# Side-chain changes in a nanobody designed against a Pseudoclavibacter N-acetyltransferase

Target, Pseudoclavibacter N-acetyltransferase: MDGMSGTVFRQDTESERFVLRDEEGALLSAVDYRVNGPVIALTHVFTPPALRGRGWAAEAMRHTVDHIAQQGDLRVRPSCWYAARWFERHPERASLLVDASAAH

Starting nanobody, numbered sequentially along the chain: EVQLVESGGGQVETGGSLRLSCQASGSTDSISVMAWFRQRPGKEREFVATIESSDGSTTYGSSVKGRFTISRDNAKSTVYLQMNSLKPEDTAVYYCYAFYGFNPSWGQGTQVTVSS

This is the structural model for those sequences.
Amino acid sequence: MDGMSGTVFRQDTESERFVLRDEEGALLSAVDYRVNGPVIALTHVFTPPALRGRGWAAEAMRHTVDHIAQQGDLRVRPSCWYAARWFERHPERASLLVDASAAH
Amino acid sequence: EVQLVESGGGQVETGGSLRLSCQASGSTDSISVMAWFRQRPGKEREFVATIESSDGSTTYGSSVKGRFTISRDNAKSTVYLQMNSLKPEDTAVYYCYAFYGFNPSWGQGTQVTVSS
Repeated sequence: MDGMSGTVFRQDTESERFVLRDEEGALLSAVDYRVNGPVIALTHVFTPPALRGRGWAAEAMRHTVDHIAQQGDLRVRPSCWYAARWFERHPERASLLVDASAAH
Repeated sequence: EVQLVESGGGQVETGGSLRLSCQASGSTDSISVMAWFRQRPGKEREFVATIESSDGSTTYGSSVKGRFTISRDNAKSTVYLQMNSLKPEDTAVYYCYAFYGFNPSWGQGTQVTVSS
């Protein structure tokens, strides 16, 4: 349950990424993005090699998606394979996705 | 590209049953998940049920579990939603959803109205 204990999530607008860190400031995972109009594209998900396989990328994605949903003004394009797989595994969040039939 | 067309909506009395269909066309081999969502009056679109293409695994929203069944026709790119023991709160526009490649696709929706 407490996968968020000891973590800090933040949007870094200057570097265009969402960052999940531990309480000591060490990077756990990051989600790179680009905003174009009403669409936020999630372009890369990174986890330091030594920390892979522990679920940090999934936690960073969950925080990212929750943050976007709370703001309410953007639709998500999963533009990397990890983000696409995350939405594949979380179809209950599909209403946030930009509609492919509306894409140009 | 994947296109989705829903059918089977209509008006039904409380306690009744209805079966929705959704036919997918286009690049259907790339579909990994199909699902049903609904939008009740004044509410946000909400998850109803999903079926995985790979193994047929299903998941349901808590408000419909035990009453609704999602299924897939293996010979056609079609999914169904069997809705039993319908209640007035099931009144909504029901949307078919497919995830393919990196993309969602949504149908236009079909209205279900459950009268008391």

All structures and binding effects described here are computed, not measured.

## F102W and S105G

For F102W with S105G, both in CDR3, the predicted call is greatly enhanced binding. The binder's F102 rests against target C80, W81 and A84; tryptophan keeps these contacts and also reaches S79. Position 105 has no steady contact before or after. The broader ring plausibly covers the site better, although the changes are not tested separately. This variant becomes the baseline.

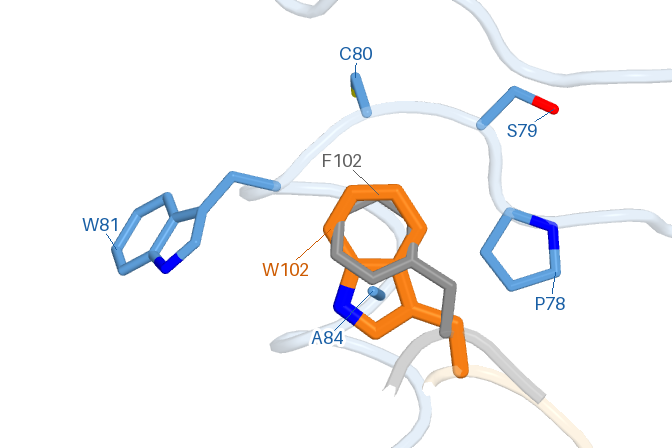
F102W beside target S79, C80, W81 and A84, with the old side chain gray, the new one orange and target residues blue. Each close-up shows one of several predicted models, with close polar atoms joined by dashes; only those that persist from model to model count as bonds in the text.

## F99L, W102Y and P104V

In complex with the target, this CDR3 variant is predicted to lose much affinity. In the baseline, F99 lies against target F87, E88 and L97, W102 covers S79 to W81 and A84, and P104 meets L97. No reliable placement emerges for the variant, perhaps because two aromatic contacts shrink at once.

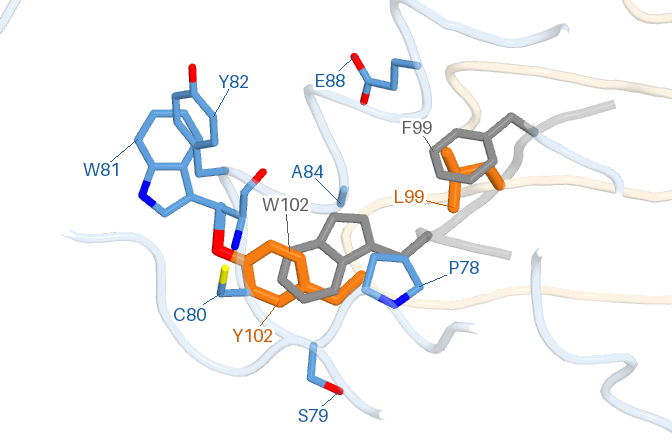
W102Y and F99L near target C80, W81, A84 and E88.

## Y97F

In short, Y97F is expected to bind much worse. The binder's Y97, in CDR3, sits against target A94, and removing only its hydroxyl leaves the complex without a dependable model. The hydroxyl seems to matter, but the contacts do not show why.

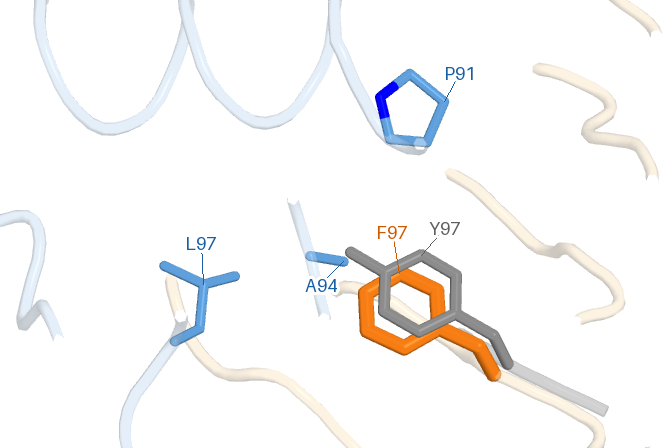
Y97F near target P91, A94 and L97.

## S32T, Y97L and W102L

The prediction for this combination is sharply reduced binding. In CDR1, T32 retains serine's hydrogen bond to target E88 but loses the packing. The leucine replacing Y97 only grazes target A94, and L102 merely brushes the site tryptophan covered. The binder shifts, and its framework W106 trades target A94 for D99. The leucines may be too small to stand in for the rings.

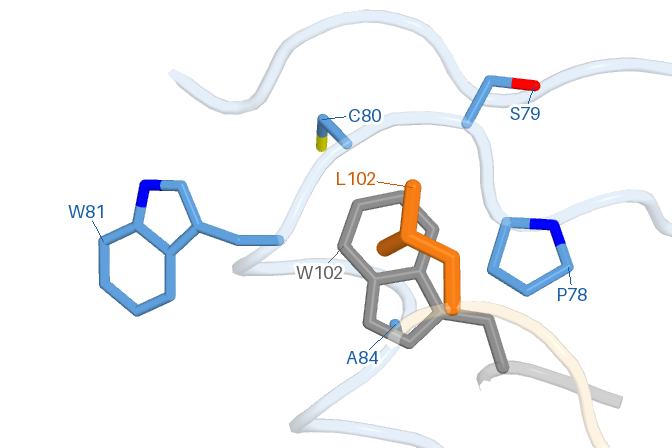
W102L near target P78, C80, W81 and A84.

## S32Y, Y97H and W102T

This variant is modelled as strongly affinity-reducing, and its position on the target is uncertain. It puts a bulky ring where S32 hydrogen-bonds to target E88, and smaller side chains at the contacts with target A94 and W81. Any of these could contribute.

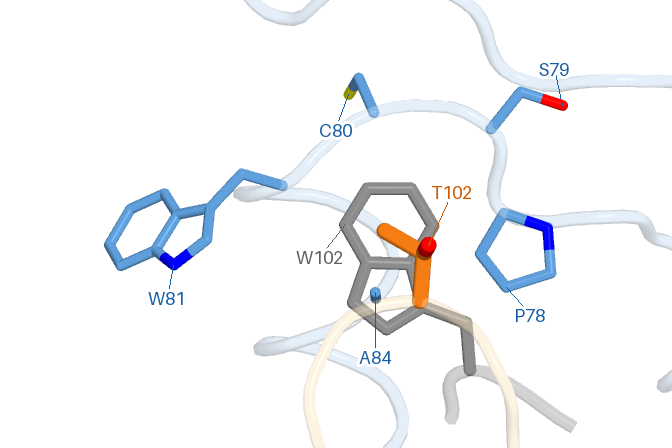
W102T near target S79, C80, W81 and A84.

## P104S

Worse binding is the expected result of P104S. Serine preserves proline's contact with target L97, hydrogen-bonds to the backbone of target V98 and forms a backbone-to-backbone bond with target A100. The binder's W106 also gains contact with D99. These additions do not explain the decline, and they show that extra hydrogen bonds need not improve a design.

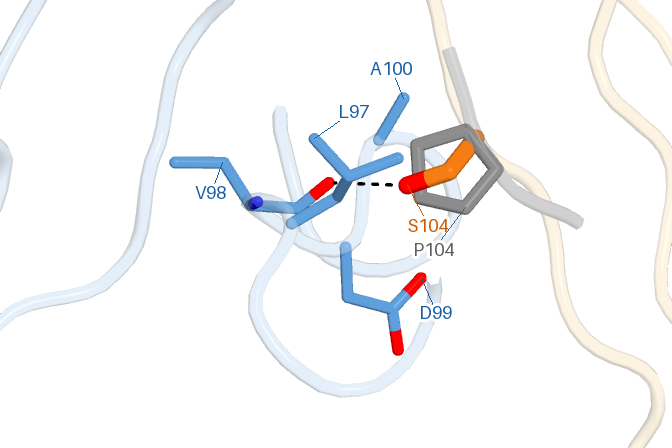
P104S alongside target L97, V98, D99 and A100.

## S32Y, F99H and P104L

Here the predicted call is greatly reduced binding, with no convincing arrangement of the complex. The changes affect the binder's hydrogen bond to target E88 and two of its contacts with target L97. Histidine is more polar than phenylalanine and may suit target F87 and L97 poorly, but its effect is not isolated.

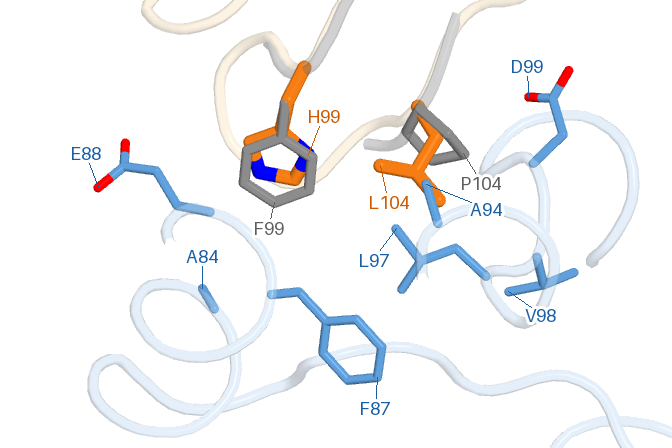
F99H and P104L, laid onto the baseline pose, near target F87, E88 and L97.

## T50M and F99P

Pairing T50M with F99P gives a large computed loss of affinity and no trustworthy pose. Methionine lengthens the CDR2 side chain that touches target P91. Proline removes the aromatic ring lying against target F87 and L97 and constrains the CDR3 backbone.

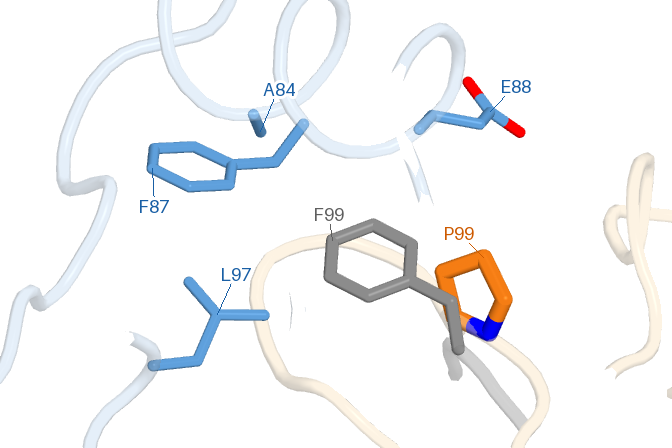
F99P near target A84, F87, E88 and L97.

## T50S

T50S, in short, is predicted to bind better. Serine touches target P91 just as threonine does, so the contacts leave the gain unexplained; dropping a methyl group may ease the fit. S50 joins the baseline, in which F99 now also reaches target A84 and the binder's E52 forms a salt bridge with target R89.

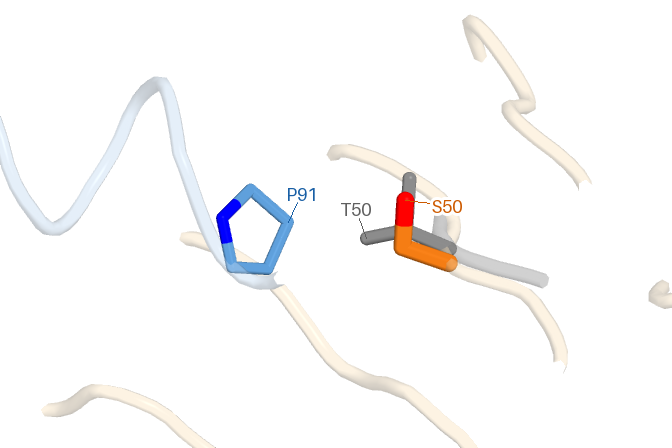
T50S beside target P91.

## E52Y and F99K

Much weaker binding is predicted for E52Y with F99K, and the binder cannot be placed with confidence. Tyrosine removes the CDR2 charge that pairs with target R89. Lysine brings a charge to the largely nonpolar site formed by target A84, F87 and L97, which is probably costly despite nearby E88.

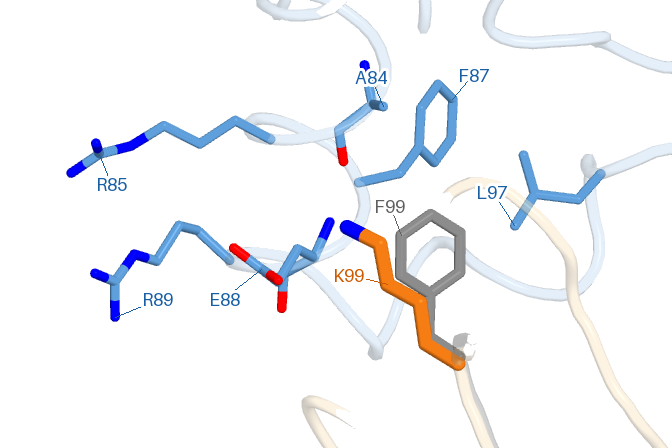
F99K, laid onto the baseline pose, near target A84, F87, E88 and L97.

## F99I

For the modelled complex, F99I is a strongly affinity-reducing change. Phenylalanine spans target A84, F87, E88 and L97, whereas isoleucine yields no reliable pose. Since this change stands alone, it suggests that hydrophobicity is insufficient and that the site needs the reach and flat face of a ring.

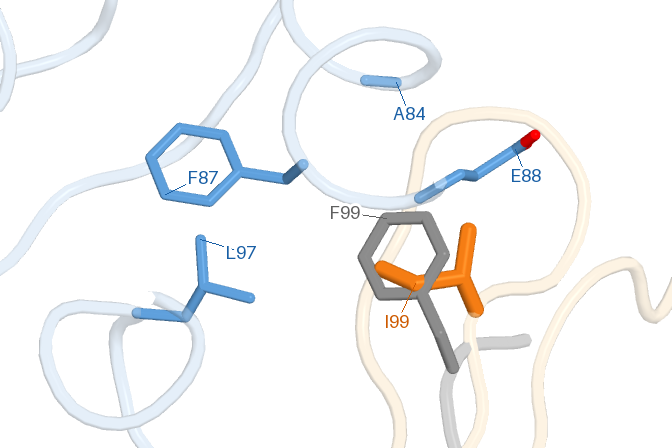
F99I near target A84, F87, E88 and L97.

## S50T and Y97G

This pair is expected to bind far worse and has no well-defined placement. S50T restores the threonine beside target P91, while Y97G removes the side chain resting on target A94. The previous baseline holds its pose with threonine, which points to the missing tyrosine as the main cause.

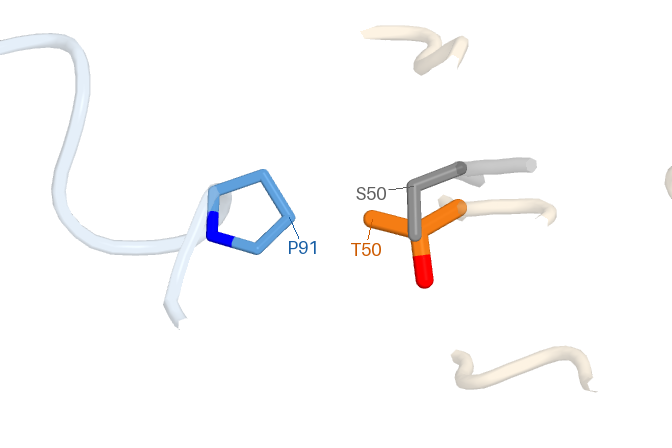
S50T beside target P91.

## E52T, W102N and P104L

The call for these three is a large predicted drop in binding. T52 gives up the salt bridge to target R89, and N102 keeps only A84 of tryptophan's partners. L104 still meets target L97, but the binder's unchanged F99 loses both F87 and L97. The loosened CDR3 packing plausibly accounts for much of the drop.

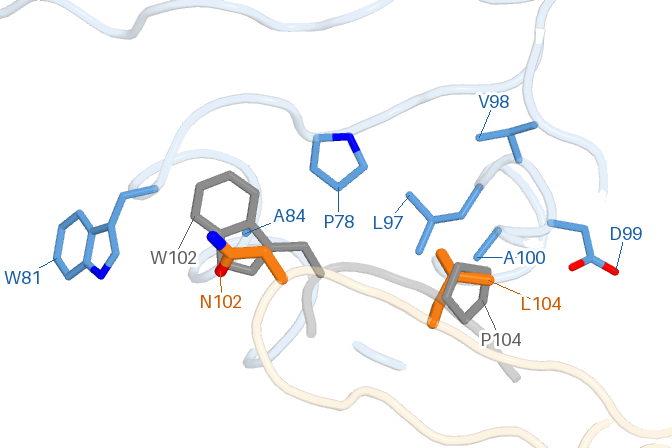
W102N and P104L near target W81, A84, L97 and A100.

## E52A, N103L and P104A

In complex with the target, this variant is predicted to be affinity-enhancing. A52 has no steady contact, so the salt bridge to target R89 is dispensable in this combination. In CDR3, L103 replaces asparagine against target A100, offering a nonpolar partner for its methyl group.

The binder's A104 keeps the contact with target L97 and bonds backbone to backbone with A100, which proline, lacking an amide hydrogen, cannot do as a donor. W106 gains packing and a hydrogen bond with target D99. P104S makes the same backbone bond yet fares worse, so that bond alone is an unlikely explanation. All three changes enter the baseline, with none individually credited.

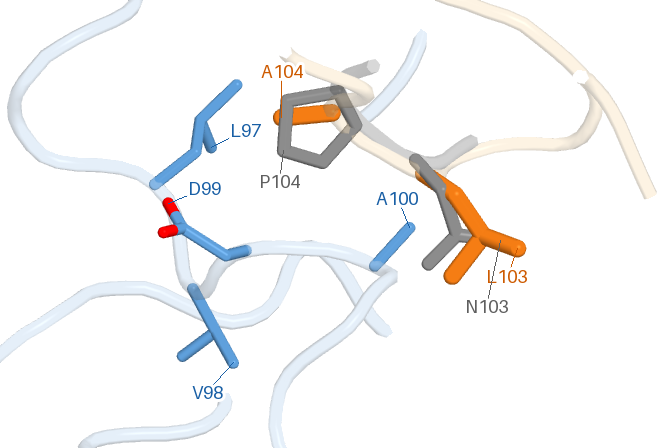
P104A and N103L alongside target L97, V98, D99 and A100.

## F99W and G105K

In brief, F99W with G105K is expected to bind worse. W99 retains all of phenylalanine's partners and adds target P78. K105 skims target A100 and S101, where glycine skims only A100, and the binder's W106 loses its hydrogen bond to D99. The larger ring is accommodated, but either change could disturb the neighboring contacts.

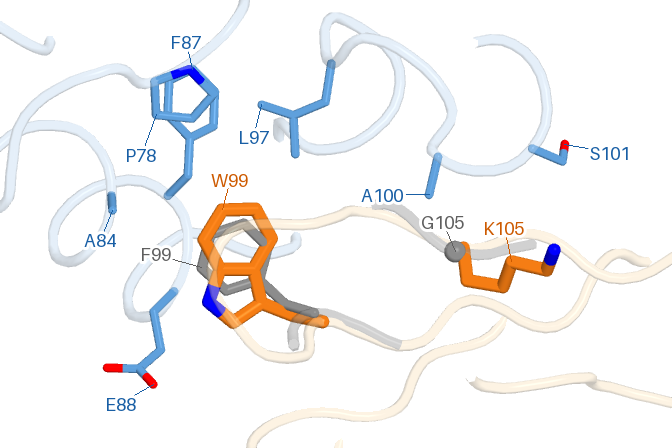
F99W and G105K near target P78, F87, L97, A100 and S101.

## V33L and F99A

The predicted effect of V33L with F99A is greatly reduced binding, without a credible pose. Leucine enlarges the CDR1 side chain set against target E88 and P91. Alanine removes the ring beside target F87 and L97, a loss that could be sufficient given the F99I result.

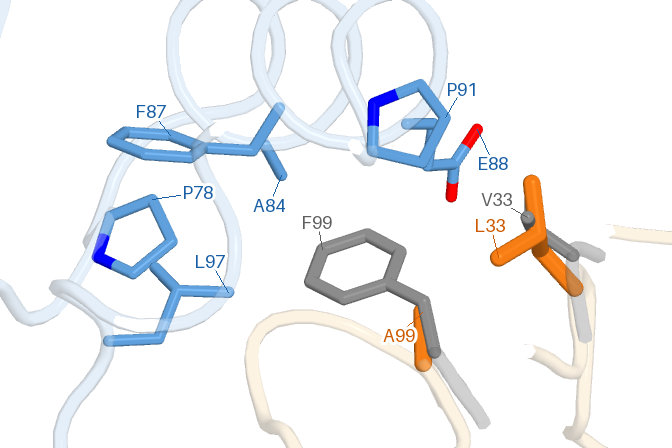
F99A and V33L near target F87, E88, P91 and L97.

## W102R

W102R is computed to be affinity-reducing. Arginine still lies against target C80, W81 and A84, and exchanges packing on S79 for a hydrogen bond to its backbone. Its long chain preserves much of the contact, but a flexible, charged group appears to suit this surface less well than a rigid indole.

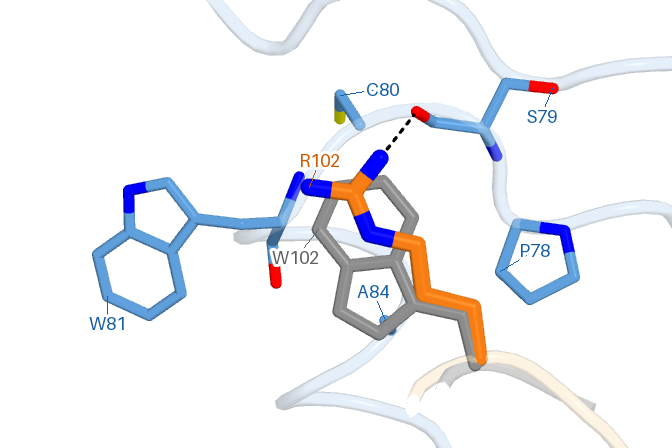
W102R beside target S79, C80, W81 and A84.

## The resulting design and the target's preferences

The best design carries T50S, E52A, F102W, N103L, P104A and S105G. It has a confidently modelled interface and is predicted to bind far better than the starting nanobody.

Final sequence: EVQLVESGGGQVETGGSLRLSCQASGSTDSISVMAWFRQRPGKEREFVASIASSDGSTTYGSSVKGRFTISRDNAKSTVYLQMNSLKPEDTAVYYCYAFYGWLAGWGQGTQVTVSS

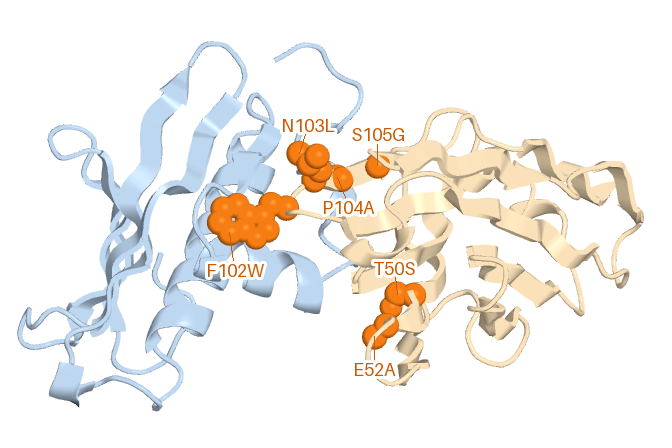
The final complex, with the target pale blue, the binder pale orange and side chains that differ from the start as orange spheres.

The predictions favor three aromatic residues in CDR3: Y97, with its hydroxyl, against target A94; F99 across target A84, F87, E88 and L97; and W102 over target S79, C80, W81 and A84. Each has a single-change variant that fares worse, and every variant replacing one of them in a baseline is a setback.

Around this core, the models favor a small serine at binder position 50 beside target P91. L103 and A104 along the target loop from L97 to A100 are supported only as a group with A52. The binder's S32 hydrogen-bonds to target E88, V33 meets E88 and P91, and framework F37, F47 and W106 together cover target P91, E92, A94 and D99, although none of these positions is tested alone.

The predictions argue against aliphatic or charged replacements for the CDR3 rings, and against serine in place of P104. They also caution against judging a change by its polar contacts, since new hydrogen bonds can accompany a decline and a lost salt bridge can accompany an improvement.